# Design review: a minibinder against an HhH-GPD domain-containing protein

The target was an HhH-GPD domain-containing protein from the Bacteroidota/Chlorobiota group, possibly a single domain of it.

Target sequence: MAIEVTHIDYGDLKGGLVRMMERFKEEGTLTGEPEDDDRLREDPNAALLGLLYDQRVRAEFAFTGPLRLKDRLGHLDMKKIAAMDFDEFQELFAQKPAVHRFTNKMAENTQKVAAMLVEEYDGNAANIWNDGVDIDTIEKRIRKFPGFGKGKASKIKYVLHYFGHRDFSDE

Starting 75-residue minibinder: QSLMDVIDEAFEDDFEEKKYDEKAVRKAIKKRLRKNGIDPDIKGSELTDEELDHVYDLVSEVIDEFEAELEKAQQ

The site on the target was rich in positive charge. It included loop residues Lys14, Gly15, Asp54 through Arg58, Arg101 and Phe102, and helical residues Gly16, Arg19, Gly151, Lys152 and Lys155. The binder faced it with helices 1 and 3.

All structures and binding outcomes here were computed, not measured. Each variant edited the parent sequence, meaning the best binder at that point, and was compared with it.

## 1. Tyr56Gln

Binder Tyr56, in helix 3, grazed target Arg56, Val57, Arg58 and Arg101. The model output for Tyr56Gln was impaired binding. The variant could not be placed reliably on the target, suggesting that the ring mattered more than its light contacts implied.

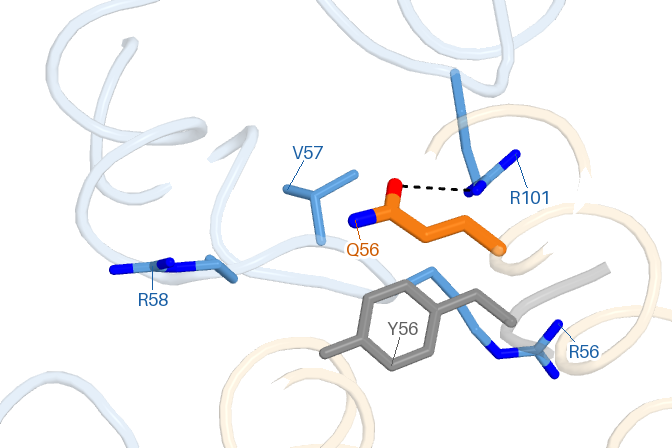
Tyr56Gln near target Arg56, Val57, Arg58 and Arg101, with the old side chain gray, the new one orange and target residues blue. In every panel, a dashed line is a polar contact in that particular model; the description keeps to bonds found in a majority of the models.

## 2. Asp13Glu and Tyr56Glu

Binder Asp13, in helix 1, formed a salt bridge with target Lys155, while binder Tyr56 lay lightly against the target loops. Together, the edits yielded a binder predicted to be about equivalent to the parent sequence, which was retained.

Binder Glu13 traded that bridge for packing and a hydrogen bond to the backbone of target Lys152. Binder Glu56 bridged to target Arg58 and Arg101, and binder Asp53 switched from the latter to the former. Gains and losses may have cancelled.

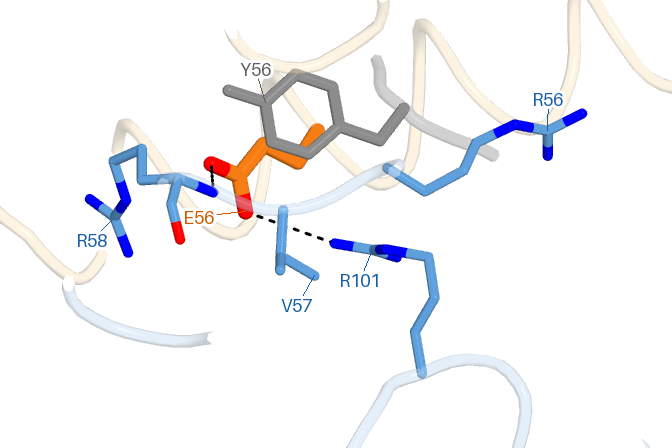
Tyr56Glu beside target Arg56, Val57, Arg58 and Arg101.

## 3. Ala10Trp and Ser60Trp

Binder Ala10 in helix 1 and Ser60 in helix 3 both rested against target Arg56, the alanine adding a backbone-to-backbone hydrogen bond. Predicted affinity for the variant went down, and no dependable complex emerged. Bulky rings may have crowded the arginine, though neither edit was tested alone.

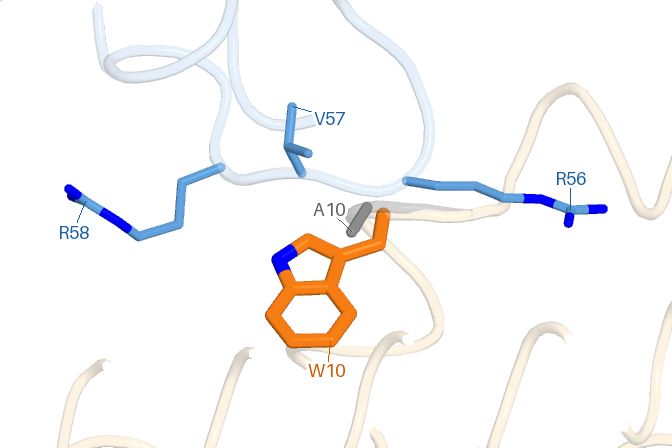
Ala10Trp laid onto the parent's pose, with target Arg56, Val57 and Arg58.

## 4. Asp13Arg and Asp14Trp

In binder helix 1, Asp13 paired with target Lys155 and Asp14 with target Arg56. Bearing both substitutions, the binder was predicted to bind less strongly, and its position became uncertain. Replacing two acids with a cation and a large ring probably suited this basic surface poorly, but their separate effects were unresolved.

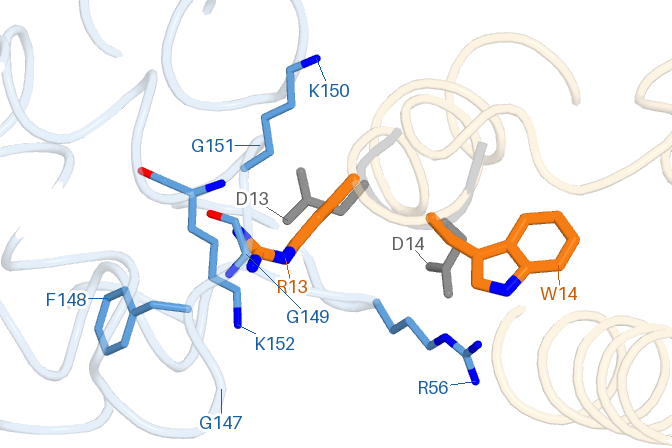
Asp13Arg and Asp14Trp laid onto the parent's pose, with target Arg56 and Gly147 through Lys152.

## 5. Asp53Thr and Tyr56Ser

In binder helix 3, the Asp53 backbone hydrogen-bonded to target Arg101, which binder Tyr56 also brushed. The computed binding call for the pair was a loss, with no trustworthy binding geometry. Losing the ring could have contributed, as in variant 1, and so could losing a negative charge.

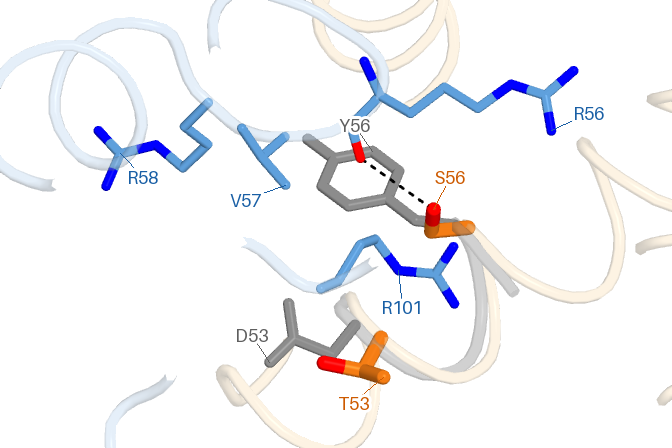
Asp53Thr and Tyr56Ser with target Arg56, Val57, Arg58 and Arg101.

## 6. Glu17Asp

Binder Glu17, in helix 1, only just reached target Lys150. In the prediction, Glu17Asp appeared to be neutral, and it was not kept. The shorter acid had no lasting target contact, while binder Leu52 settled against target Arg58. The original contact probably contributed little.

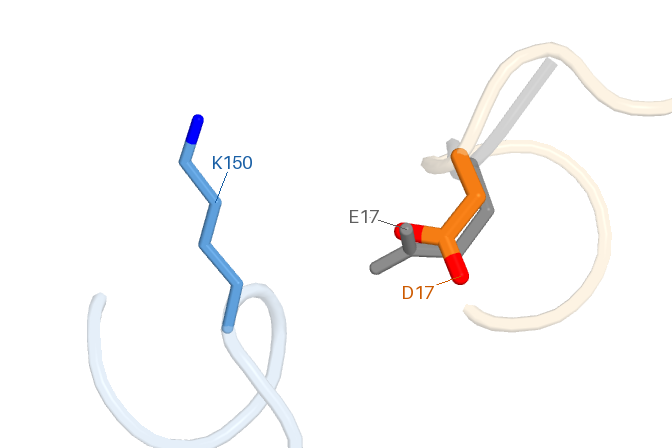
Glu17Asp near target Lys150.

## 7. Glu12Ala

Binder Glu12, in helix 1, lay against target Lys14 and Gly15 and formed a salt bridge with target Lys155. For Glu12Ala, the model indicated improved binding, and the variant became the parent sequence.

Alanine still touched target Lys14, and binder Asp13 gained packing against target Gly151. A smaller side chain may have let the helix sit more snugly, with the neighbouring aspartate already serving target Lys155.

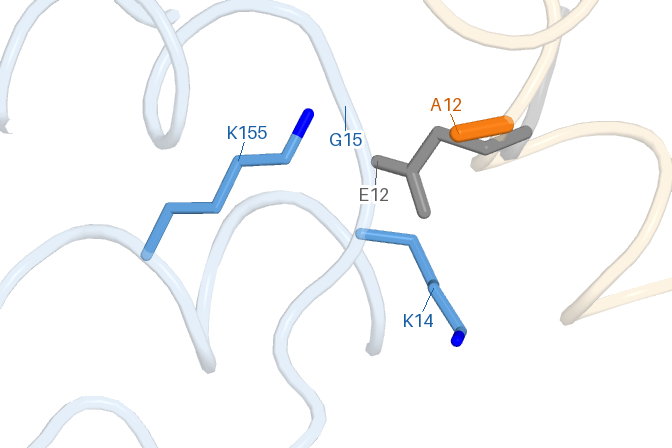
Glu12Ala with target Lys14, Gly15 and Lys155.

## 8. Tyr56Glu

Binder Tyr56 now packed against target Val57 and Arg101. Applied alone, Tyr56Glu yielded a far looser binder in the prediction, with no reliable placement. Charge apparently could not replace the ring's packing here. Variant 2 had tolerated this edit, but that binder carried Glu12 and Glu13, so context seemed to matter.

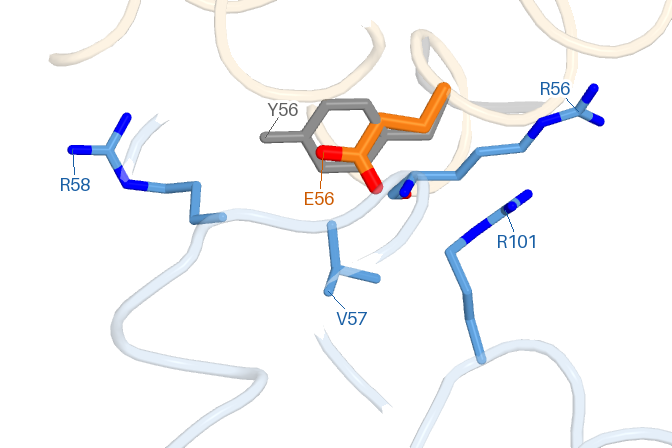
Tyr56Glu laid onto the parent's pose, with target Arg56, Val57, Arg58 and Arg101.

## 9. Tyr56Phe

This edit removed only the hydroxyl from the binder ring lying against target Val57 and Arg101. Predicted affinity went up, and Tyr56Phe was carried forward.

Phenylalanine kept those contacts, added packing against target Arg58 and hydrogen-bonded through its backbone to target Arg101. The ring likely suited the valine and the arginines' hydrocarbon stems, while the hydroxyl may have been costly to shield from water.

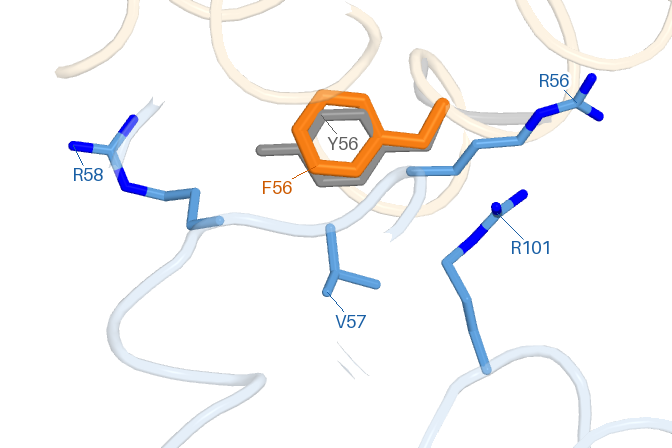
Tyr56Phe among target Arg56, Val57, Arg58 and Arg101.

## 10. Glu16Gly

Binder Glu16, in helix 1, had no persistent target contact. Bearing Glu16Gly, the binder was predicted to bind with roughly unchanged strength, so the parent sequence stood. Glycine also stayed clear of the target, consistent with a position outside the interface.

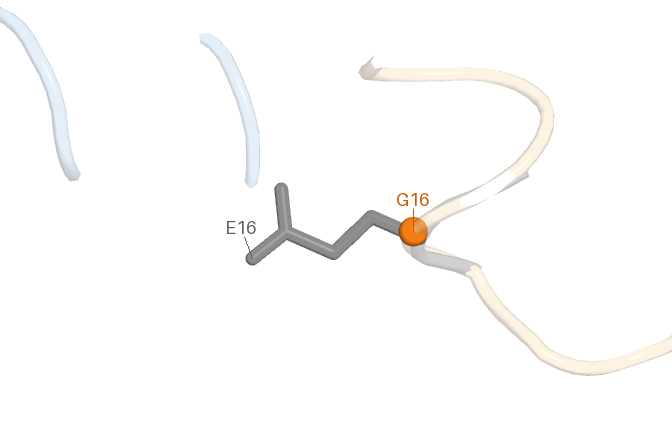
Glu16Gly, with no target residue close enough to draw.

## 11. Gln1Met

Gln1, in the binder's N-terminal loop, skimmed target Arg19 and Arg58. The computed call for Gln1Met was a large loss of binding.

The binder shifted, bringing methionine against target Lys14. Binder Glu9 lost its contact with target Gly16 and its bridge to target Arg19, although binder Asp13 gained a bridge to target Lys152. The polar glutamine may have helped orient the binder, but its faint contacts did not explain so large an effect.

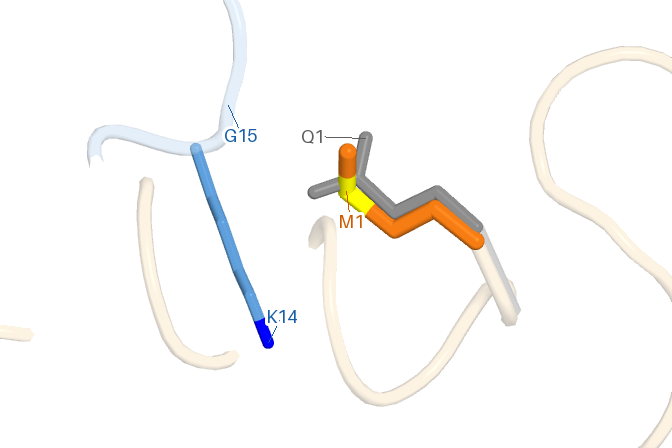
Gln1Met near target Lys14 and Gly15, with the old binder laid onto the new pose.

## 12. Glu9Tyr

Binder Glu9, in helix 1, lay across target Gly15, Gly16 and Arg19, forming a salt bridge with the arginine. As modelled, Glu9Tyr appeared to compromise binding severely.

In a shifted pose, tyrosine hydrogen-bonded to the backbone of target Asp12 and lay along target Leu13 through Gly15. Binder Ala10 lost its packing against target Arg56 and Val57. The salt bridge had probably held helix 1 in register.

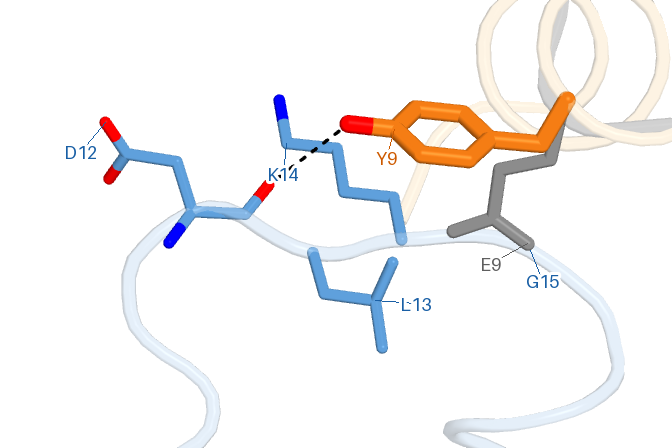
Glu9Tyr near target Asp12, Leu13, Lys14 and Gly15, with the old binder laid onto the new pose.

## 13. Asp14Leu

Binder Asp14 formed a salt bridge with target Arg56. The model output for Asp14Leu was greatly impaired binding, without a well-defined complex. Leucine branches like aspartate but has no charge, pointing to the lost bridge as the likely cause.

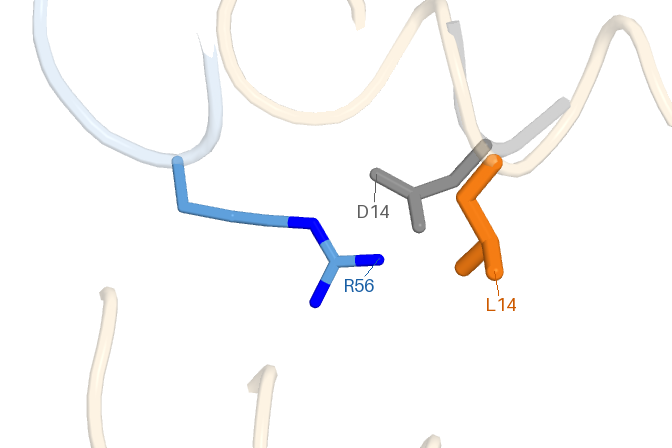
Asp14Leu beside target Arg56.

## 14. Lys18Leu and Glu67Leu

Neither binder Lys18 in helix 1 nor Glu67 in helix 3 consistently touched the target. The edits yielded a binder predicted to be tighter, and both entered the parent sequence.

Binder Leu18 made no stable contact, Leu67 merely brushed target Arg56, and binder Phe56 lost its backbone hydrogen bond to target Arg101. These contacts did not explain the gain. Leucine might have stabilized the helices, but neither edit could be credited alone.

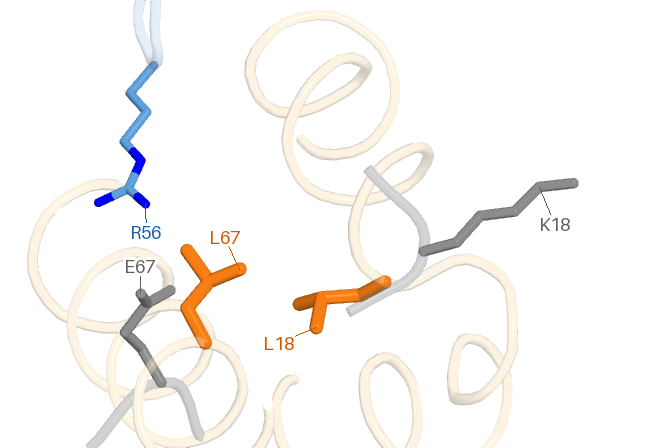
Lys18Leu and Glu67Leu with target Arg56.

## 15. Asp14Phe

Binder Asp14 still paired with target Arg56. Predicted affinity for the Asp14Phe variant fell sharply, and its docking was uncertain. Aromatic rings can stack on arginine, but this one apparently could not stand in for the acid, in keeping with variants 4 and 13.

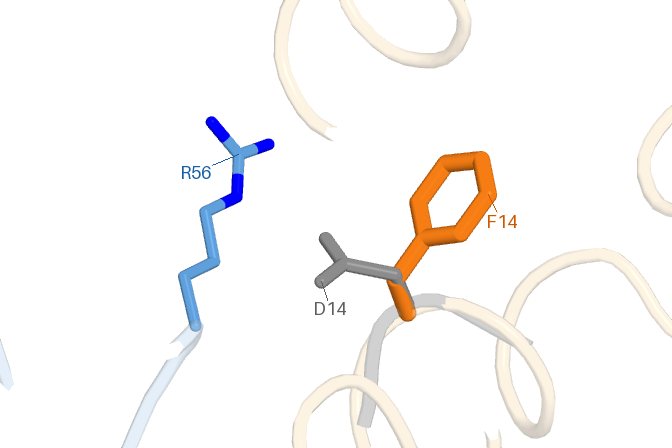
Asp14Phe beside target Arg56.

## 16. Asp57Glu

Binder Asp57, in helix 3, formed a salt bridge with target Arg101. With Asp57Glu, the binder was expected to bind about as strongly as before, and the edit was not adopted. The longer acid only grazed the arginine, but binder Asp53 took over the bridge, which probably compensated.

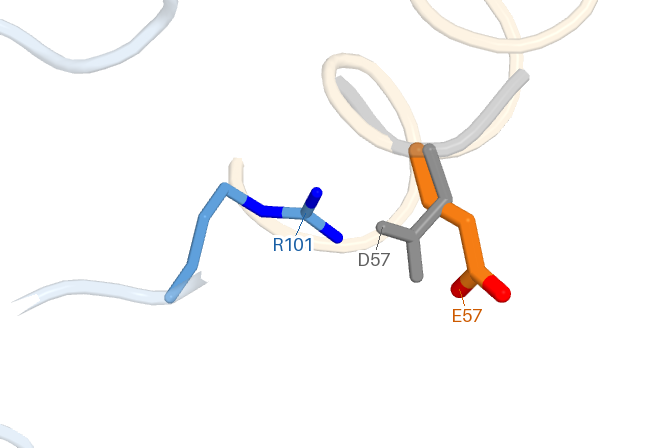
Asp57Glu beside target Arg101.

## The final design and what the target favored

The best design carried Glu12Ala, Lys18Leu, Tyr56Phe and Glu67Leu. Its predicted binding was far better than the starting design's, and its interface was modelled with confidence.

Final sequence: QSLMDVIDEAFADDFEELKYDEKAVRKAIKKRLRKNGIDPDIKGSELTDEELDHVFDLVSEVIDEFLAELEKAQQ

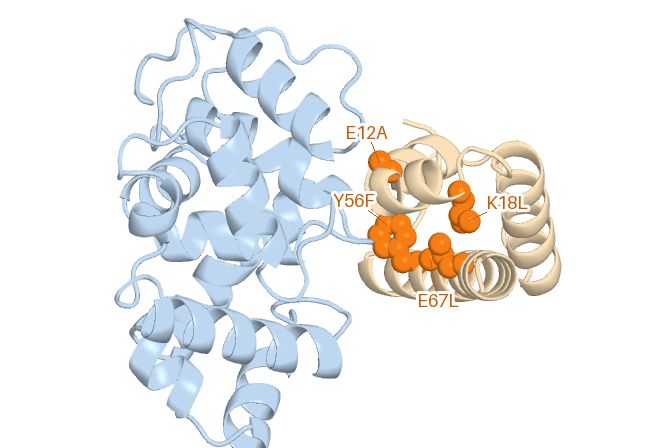
The final complex, with the target pale blue, the binder pale orange and side chains that differ from the start as orange spheres.

The predictions favored acids placed against specific basic residues: binder Glu9 at target Arg19, binder Asp13 at target Lys155, binder Asp14 and Asp64 at target Arg56, and binder Asp57 at target Arg101. Support was strongest for positions 9 and 14, while position 64 was never varied. Target Arg56 was the hub, also contacting binder Phe11 and hydrogen-bonding to the backbone of binder Ala10.

Among these charges, the predictions preferred a binder with a small residue at 12, phenylalanine at 56 against target Val57 and Arg101, and the leucine pair at 18 and 67. They also preferred glutamine to methionine at position 1, where it hydrogen-bonded to target Arg58 in the final complex. They disfavored hydrophobic or aromatic replacements for the acids at 9 and 14, tryptophans at 10 and 60 together, and, in most contexts tried, a nonaromatic polar side chain at 56.